# Binding-site notes: an antibody Fv on an RT0821/Lpp0805 family surface protein

## The W64 strand and the starting Fv

The most distinctive feature of this site is a tryptophan in a β-strand, with a methionine and a serine just before it and an aspartate and an asparagine just after. The target is an RT0821/Lpp0805 family surface protein from *Niveibacterium*, possibly one domain of it.

Target sequence: MQVRRFTYMCALGLVLGAQQAAAFNIQFASEVPSAHFSEADRATHEQMLRTLLATAPDGKRMSWDNPGTRSGGAAVARRTTAQQGKRCRDVQIKTYFRALKADNTMRACQGEDGNWTLAN

Starting binder, an antibody Fv: VH: EVQLVQSGAEVKKPGSSVKVSCKASGGNFSEDIISWVRQAPGQGLEWMGGYDIKKGKANYAQKFQGRVTITADESTSTAYMELSSLRSEDTAVYYCARSLYNPWVPDKNGNRPLHYWGQGTLVTVSS VL: DIQMTQSPSSLSASVGDRVTITCRASQSIDDKVNWYQQKPGKAPKLLIYDADKFFSGVPSRFSGSGSGTDFTLTISSLQPEDFATYYCQQQYDTRYTFGQGTKLEIK

Predicted complex (target, then binder):
């Protein structure tokens, strides 16, 4: 039965997806590139961000691209510090969709479950 | 959606020629580079050449220079590879591959990854 | 032409293993290396371009690194569907070349 796997993946996915999606969704407007990403491109973008935050050293750029949809994203993490027992990082995120582009910086902190959520 | 569909398998005699077609859909064919890559049975990938459709310019691997011709027809969104003077060692699967233009990713000398690939065309050369 | 030499030619690994495949160029080629996966009977698929950039839809367990002459493809936790042959390819020169391939087998 999928209940046990669903419970862990749902809770982890809900925390990551809700807060990361809300952060990215709050930036959603008709001119924000990520609002136009296909489902596959959005999944690639979010996976790139999770990998960057969890494993990339400060200053290391990661990026993805889909020339078929004219979409892409890049990010770099900086200023990794411990804050109240949590690992926190500044992340600069650049995206494009066709001619639309965005460049945003935000701070994320890793919770005890290993998930990253926005901090102020 | 970006797709590439190649013509069907062919059996050829030594000394003859083969022309494989590759029909593209999706994206902007006129800005593409179309490459041809072959794979002999049990062997690795071998780049044969490419054709920059916008520039109308072909470039070939040294091994195939003089035997291969790569062309494209923009009106039908179809690329072609013709290989002449066939030998038994030309028995292989022939792939077309499509490199899309992306203004956000710099091209060095117009070079690009092979983004999307056709299904392959088996060409068998036997007497 | 620029030669691309892959290592190893083949390897066996278990599900969950970290796998590294290397590629060496015969001259400096900046970051102009691409990596492709080919499953038996199928066309190759692009995984990584320009050494370390992801093509869309590629699982995050795949990563690339390197510059100059030495490049690596890493699979952080091998999955059963990763059984395939992997090719590096340089796009520094207009005459592209592939490495000879690395066949990855599941133990």
């Amino acid at each position: 039965m999928q209940v046990r796997r669903f419970t862990y993946m749902c809770a982890l996915g809900l925390v990551l997806g809700a807060q990361q999606a809300a952060a990215f969704n709050i930036q959603f407007a008709s001119e924000v590139p990520s609002a136009h990403f296909s489902e596959a491109d959005r999944a690639t973008h979010e996976q790139m961000l999770r990998t960057l935050l969890a494993t990339a050293p400060d200053g290391k750029r990661m990026s993805w691209d889909n020339p078929g949809t004219r979409s892409g994203g890049a990010a770099v993490a900086r200023r990794t510090t411990a804050q109240q027992g949590k690992r926190c990082r500044d992340v600069q995120i650049k995206t494009y969709f066709r001619a639309l582009k965005a460049d945003n910086t935000m701070r994320a902190c890793q919770g005890e479950d290993g998930n990253w959520t926005l901090a102020n | 959606e970006v797709q590439l569909v190649q013509s069907g398998a062919e059996v050829k005699k030594p000394g003859s020629s083969v022309k494989v077609s590759c029909k593209a859909s999706g994206g902007n064919f006129s800005e593409d580079i179309i490459s041809w890559v072959r794979q002999a049975p049990g062997q690795g990938l071998e780049w044969m050449g490419g054709y920059d459709i916008k520039k109308g310019k072909a470039n070939y691997a040294q091994k195939f220079q003089g035997r291969v011709t790569i062309t494209a027809d923009e009106s039908t969104s179809t690329a072609y590879m013709e290989l002449s003077s066939l030998r038994s060692e030309d028995t292989a699967v022939y792939y077309c591959a499509r490199s899309l233009y992306n203004p956000w990713v710099p091209d060095k000398n117009g070079n690009r990854p092979l983004h999307y690939w056709g299904q392959g065309t088996l060409v068998t050369v036997s007497s | 032409d620029i030669q691309m030499t892959q290592s190893p030619s083949s390897l066996s690994a278990s599900v969950g293993d970290r796998v590294t495949i290397t590629c060496r160029a015969s001259q400096s080629i900046d970051d102009k290396v691409n990596w492709y996966q080919q499953k038996p009977g199928k066309a190759p698929k692009l995984l990584i371009y320009d050494a370390d950039k992801f093509f869309s839809g590629v699982p995050s367990r795949f990563s690339g690194s390197g510059s100059g002459t030495d490049f690596t493809l890493t699979i952080s936790s091998l999955q059963p569907e990763d059984f395939a042959t992997y090719y590096c390819q340089q796009q520094y020169d207009t005459r592209y070349t592939f490495g000879q391939g690395t066949k990855l087998e599941i133990k």

Numbering is sequential along each chain. The tryptophan is target W64, in the stretch M62-S63-W64-D65-N66. Target K60 and R61 make one end of this stretch basic, while P67 and G68 follow the other. A helix contributes Q47, M48 and T51, and Y96 lies on another strand. In the starting model, VL CDR-L2 covered the W64 strand and VH CDR-H3 reached P67 and Y96.

All structures and binding outcomes below are computer predictions; none was measured in a laboratory.

## CDR-L2 along the strand, with CDR-H3 beside it

The mutant F54S + S56M changed two CDR-L2 residues of VL. F54 packed on target M62 and W64, and its backbone paired with S63 and D65. S56 hydrogen-bonded to D41 and T44, packed on W64 and N66, and paired with D65 through its backbone. In this model, the replacements appeared to leave the binder much worse at binding the target, so the baseline stayed. Neither new residue could be placed reliably. Loss of the aromatic ring beside M62 and W64 may have contributed, but the two effects were not separated.

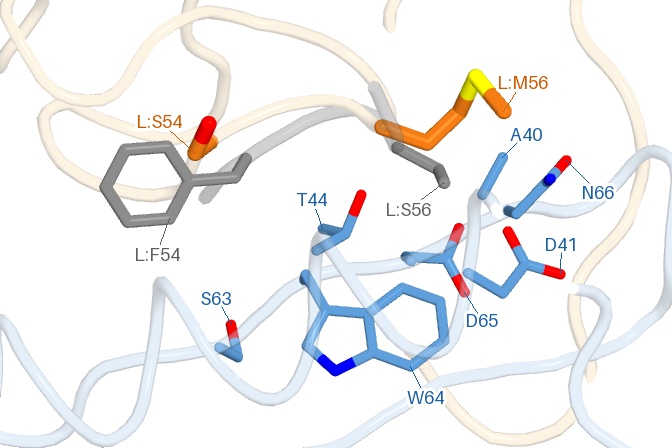
Close-up of VL F54S and S56M near target S63, W64 and D65, with the old side chains in gray, the new ones in orange and the target's residues in blue. Here and below, any dashes link polar atoms that lie close in one sampled model; the text counts only contacts that most of the models share.

The next mutant paired VH N102F, in CDR-H3, with VL K53L. N102 hydrogen-bonded to target D65 and Y96, whereas K53 sat near R61, positive charge facing positive charge. With both replacements made, the binder was predicted to bind the target far less well, and neither was kept. The model offered no dependable position for either side chain. Phenylalanine cannot replace asparagine's side-chain hydrogen bonds, which is one possible reason.

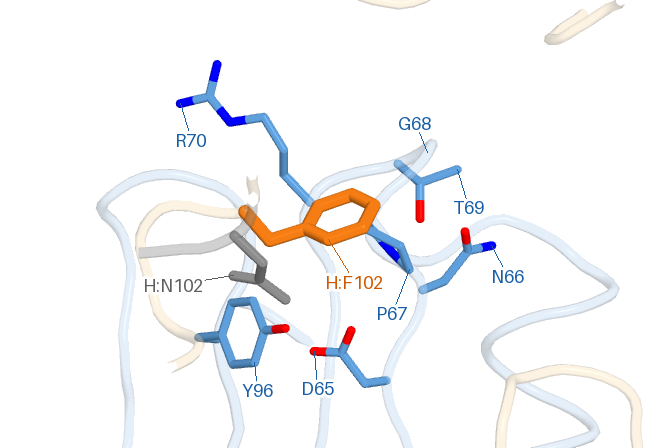
Close-up of VH N102F near target D65 and Y96, with the variant laid onto the earlier design's pose.

VH L100M + VL Y49I followed. L100, in CDR-H3, packed on target P67; Y49, a framework residue beside CDR-L2, packed on D65. Predicted target affinity versus the baseline: higher. Both replacements were carried forward. M100 still packed on P67, while I49 made no lasting contact. Elsewhere, VL F54 now also reached Q47 and T51, and VH N102 packed on Y96, though VL G57 lost its backbone hydrogen bond to T44. The wider nonpolar contact of F54 may have helped, but the gain cannot be assigned to either replacement.

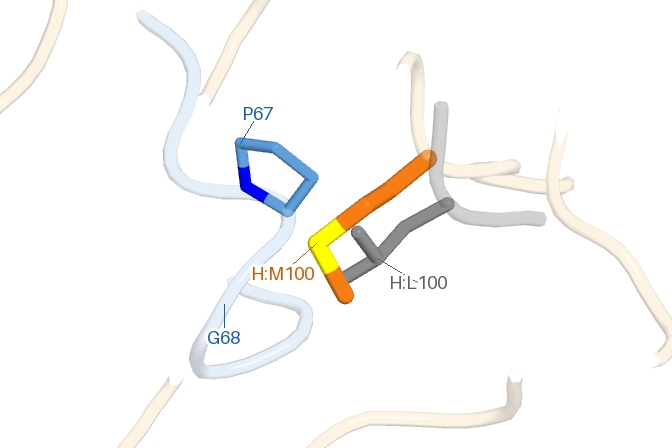
Close-up of VH L100M near target P67 and G68.

VL K53N + F54S returned to CDR-L2. K53 now made only marginal contact with target S63. F54 packed on Q47, M48, T51, M62 and W64, with its backbone still paired to S63 and D65. Introduced into this binder, the pair was predicted to be a severe setback for binding, and the baseline stood. Neither replacement settled into a reliable position. Serine is too small and polar to stand in for the phenylalanine ring, a likely but unisolated cause.

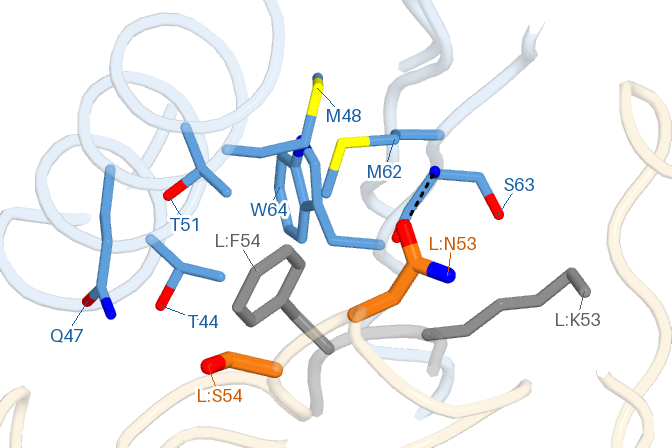
Close-up of VL K53N and F54S near target Q47, M48, M62 and W64.

VL D30S + K53D changed a CDR-L1 residue with no lasting target contact and the same marginally placed lysine. The effect on binding, judged against the baseline, was predicted to be a large improvement, and both replacements were carried forward. S30 still touched nothing steadily. D53, however, packed on target S63 and hydrogen-bonded to it, including to its backbone, and neighboring D52 gained packing on M62. An acidic side chain probably suits the basic surroundings of K60 and R61 better than lysine did. The contacts point to position 53, although D30S was not tested separately.

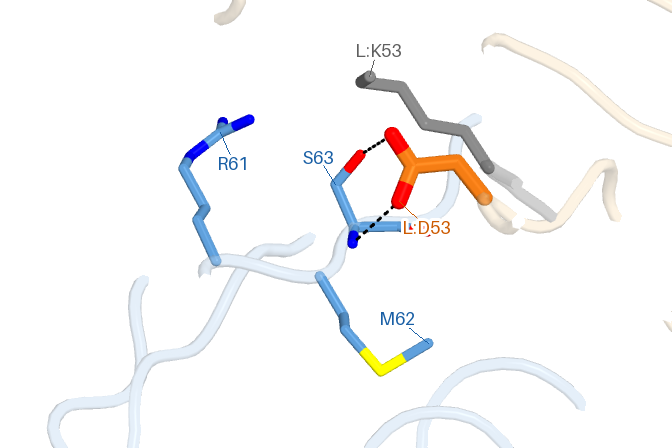
Close-up of VL K53D near target R61, M62 and S63.

## Aromatic residues of both chains

VL F54Y + S56A kept a ring at 54 but added a hydroxyl, and removed one at 56. F54 had its broad packing from target Q47 to W64; S56 hydrogen-bonded to D41, packed on T44, W64 and N66, and paired with D65 through its backbone. In this model, the mutant appeared much worse at binding the target, and the baseline was unchanged. No trustworthy position emerged for either residue. Alanine cannot make the serine side chain's hydrogen bond to D41, which may be part of the reason.

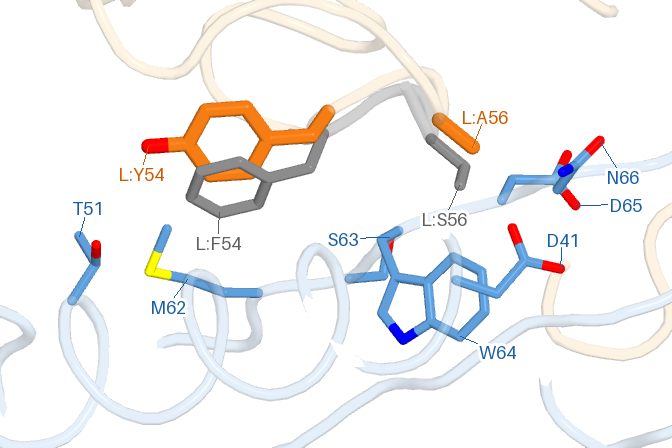
Close-up of VL F54Y and S56A near target D41, T51, M62 and W64.

VH W104F + VL D53K touched both chains. W104, in CDR-H3, packed on target Y96 and K101 and hydrogen-bonded to the backbone of R98; D53 held S63 by packing and hydrogen bonds. With these replacements, the binder was predicted to bind far worse, and they were dropped. F104 packed on G73, A74, K94, T95 and Y96, but K53 only grazed R61 and S63. VH V105 lost Y96, and VL D52 lost M62. Returning a positive charge beside R61 is a plausible cause, though W104F was changed at the same time.

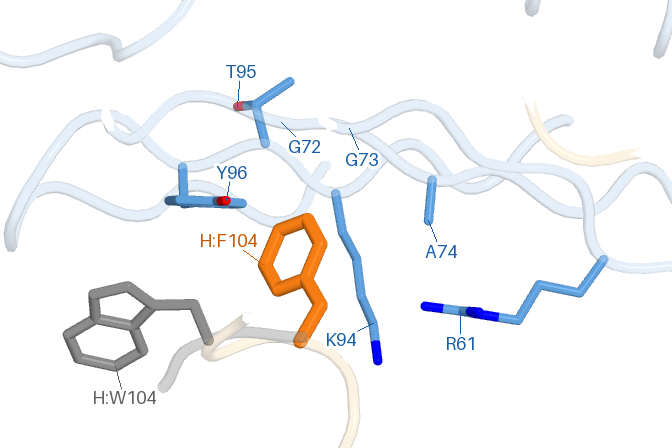
Close-up of VH W104F near target G73, A74, K94 and Y96.

VL F54V + F55D altered adjacent CDR-L2 residues: F54, with its packing across M62 and W64, and F55, which packed on target P67. Predicted target affinity versus the baseline: much lower. Neither replacement was retained, and neither side chain had a believable position. Valine offers less nonpolar surface than phenylalanine, and aspartate puts a charge where a ring had met proline; either could have contributed.

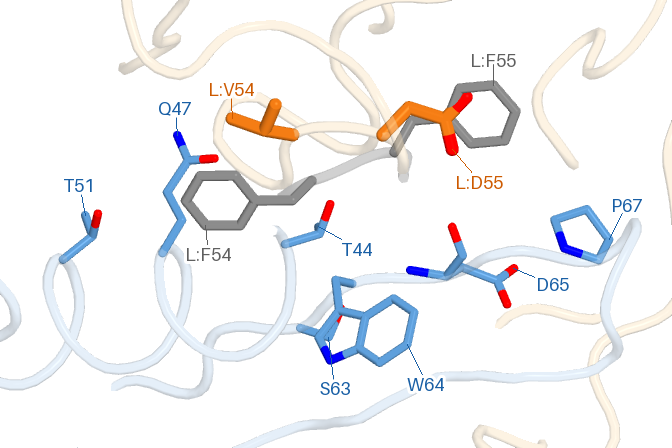
Close-up of VL F54V and F55D near target W64, D65 and P67, with the variant laid onto the earlier design's pose.

VL I49Y + D53K restored the starting residues at both positions. I49 made no steady contact; D53 packed on target S63 and hydrogen-bonded to it. Introduced into this binder, the pair was predicted to be a major setback, so I49 and D53 remained. Y49 packed on D65 again, but K53 made only slight contact with S63. D52 lost M62, and F54 lost Q47 and M48. Replacing a negative charge with a positive one in this basic corner is the likelier problem, although I49Y was not tested alone.

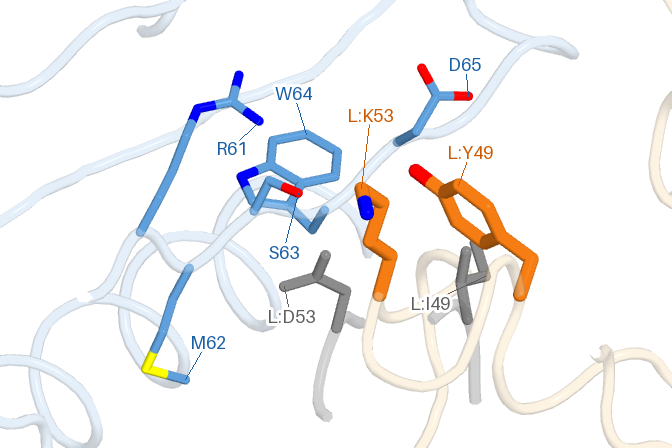
Close-up of VL I49Y and D53K near target R61, S63 and D65.

VH M100L + W104F changed two CDR-H3 residues. M100 packed on target P67; W104 packed on Y96 and K101 and hydrogen-bonded to the R98 backbone. The effect on binding, judged against the baseline, was predicted to be a large reduction, and the baseline held. L100 kept P67, F104 packed on T95, Y96 and K101, and VL S56 gained a hydrogen bond to T44. These contacts do not explain so large a drop.

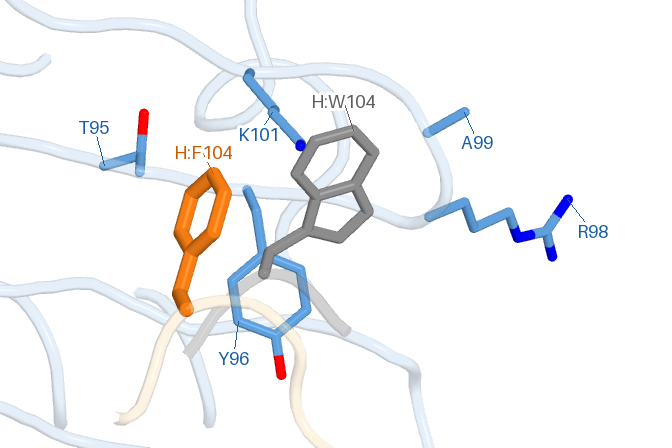
Close-up of VH W104F near target T95, Y96, R98 and K101.

VH H115Y + VL F54Y enlarged a CDR-H3 residue that packed on target P67 and added a hydroxyl to the CDR-L2 ring. In this model, the mutant appeared far worse at binding the target, and neither replacement was kept. Y115 did gain packing on D65 and a hydrogen bond to it, and kept P67. Y54 hydrogen-bonded to T51 and packed on M48 and W64, but no longer on Q47 or M62. The more polar ring may fit this largely nonpolar patch less well; the separate contribution of H115Y is unknown.

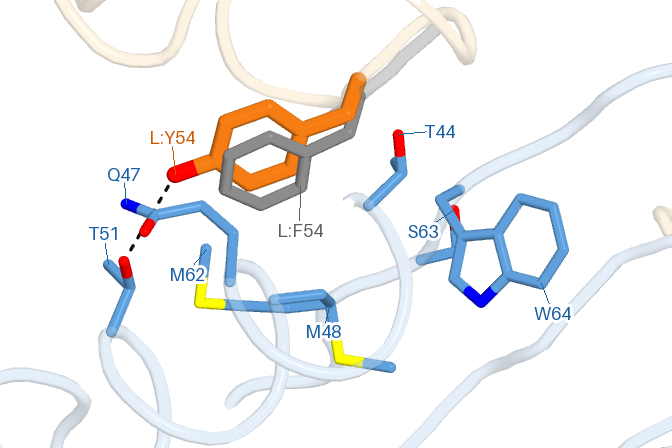
Close-up of VL F54Y near target Q47, M48, T51, M62 and W64.

## Polar and charged contacts

VH Y116E + VL D52L changed a tyrosine hydrogen-bonded to target N66 and an aspartate that formed a salt bridge with K60 and packed on M62. With both made, binding was predicted to be much worse, and the baseline stayed. The model could not place either new residue dependably. Leucine carries no charge to pair with K60, a reasonable partial explanation, but Y116E may also have mattered.

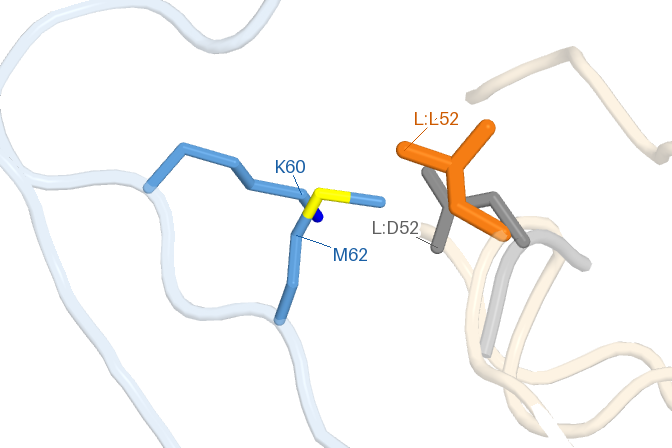
Close-up of VL D52L near target K60 and M62.

VL D53T + F54L tested neighbors in CDR-L2: D53, bonded to target S63, and F54, packed between Q47 and W64. Predicted target affinity versus the baseline: much lower. Both were discarded, with no reliable position for either. Threonine lacks aspartate's negative charge and leucine lacks an aromatic ring; the paired test cannot say which loss weighed more.

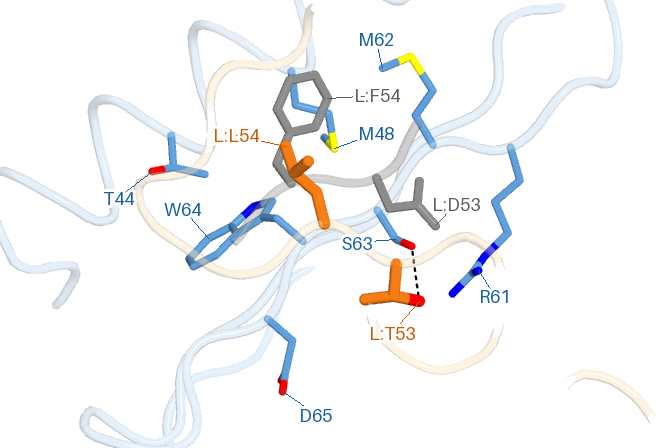
Close-up of VL D53T and F54L near target M48, R61, S63 and W64.

## CDR-H3 around target Y96

VH W104L was a single replacement. W104 packed on target Y96 and K101 and hydrogen-bonded to the R98 backbone. Introduced into this binder, it was predicted to be an improvement for binding, and L104 was carried forward. L104 packed on G73, A74, K94, T95 and Y96. Nearby, P103 gained Y96, V105 exchanged Y96 for R61, and Y116 hydrogen-bonded to the G68 backbone, while N102 lost Y96. A smaller nonpolar side chain may suit this surface, though F104 had touched the same residues in one failed pairing, so contacts alone do not settle the reason.

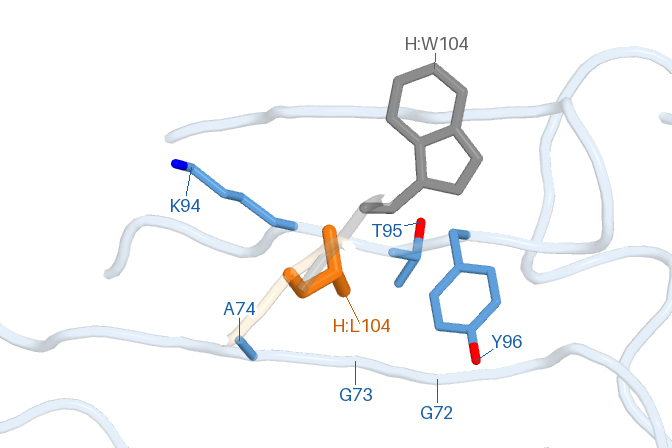
Close-up of VH W104L near target G73, A74, K94 and Y96, with the old binder laid onto the new pose.

VH P103Y + L104I altered adjacent residues: P103 packed on target Y96, and L104 on the patch from G73 to Y96. The effect on binding, judged against the baseline, was predicted to be a large reduction, so P103 and L104 stayed. Y103 still packed on Y96, and I104 kept most of leucine's contacts but lost A74. VL D53 also lost packing on M62. These modest changes do not account for the size of the drop.

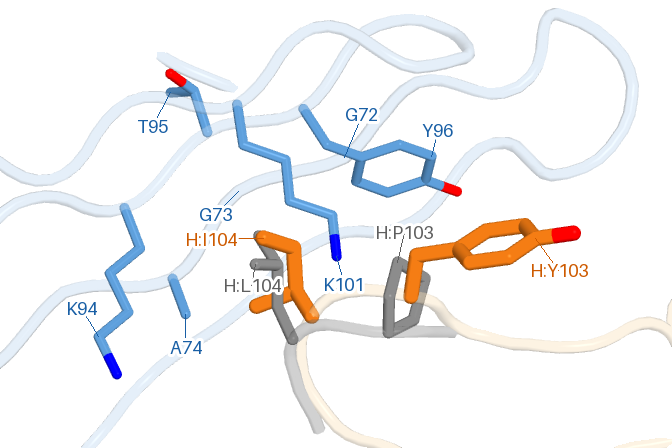
Close-up of VH P103Y and L104I near target G73, A74, T95 and Y96.

## The resulting design

The overall best design carried VH L100M and W104L with VL D30S, Y49I and K53D. It was predicted to bind far better than the starting Fv.

Final design: VH: EVQLVQSGAEVKKPGSSVKVSCKASGGNFSEDIISWVRQAPGQGLEWMGGYDIKKGKANYAQKFQGRVTITADESTSTAYMELSSLRSEDTAVYYCARSMYNPLVPDKNGNRPLHYWGQGTLVTVSS VL: DIQMTQSPSSLSASVGDRVTITCRASQSISDKVNWYQQKPGKAPKLLIIDADDFFSGVPSRFSGSGSGTDFTLTISSLQPEDFATYYCQQQYDTRYTFGQGTKLEIK

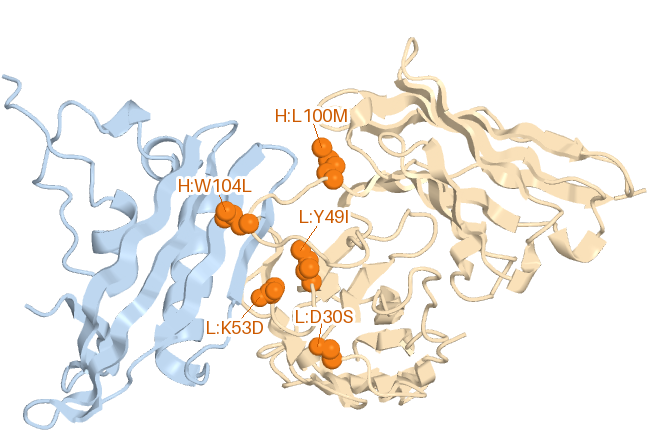
The whole final complex, with the target in pale blue, the binder in pale orange and the side chains that differ from the start as orange spheres.

## What this target wants from a binder

The predictions favor a CDR-L2 that matches the W64 strand closely. At VL 54 they favor phenylalanine, packed on target Q47, M48, T51, M62 and W64. Serine, tyrosine, valine and leucine all accompanied large predicted losses, though always beside another replacement.

VL 52 and 53 appear to want aspartate: D52 pairs with K60, and D53 bonds to S63 in a basic neighborhood. Lysine at 53 is best avoided. Serine at VL 56 is also favored for its hydrogen bonds to D41 and T44, but its alternatives were tested only alongside changes at 54.

On VH, leucine at 104 has the clearest support, since W104L was tested alone; phenylalanine and isoleucine fared badly in combinations. Nonpolar M100 suits P67, while N102, H115 and Y116 serve the D65-to-G68 stretch. Keeping those three is the cautious choice, because their replacements were never tested separately.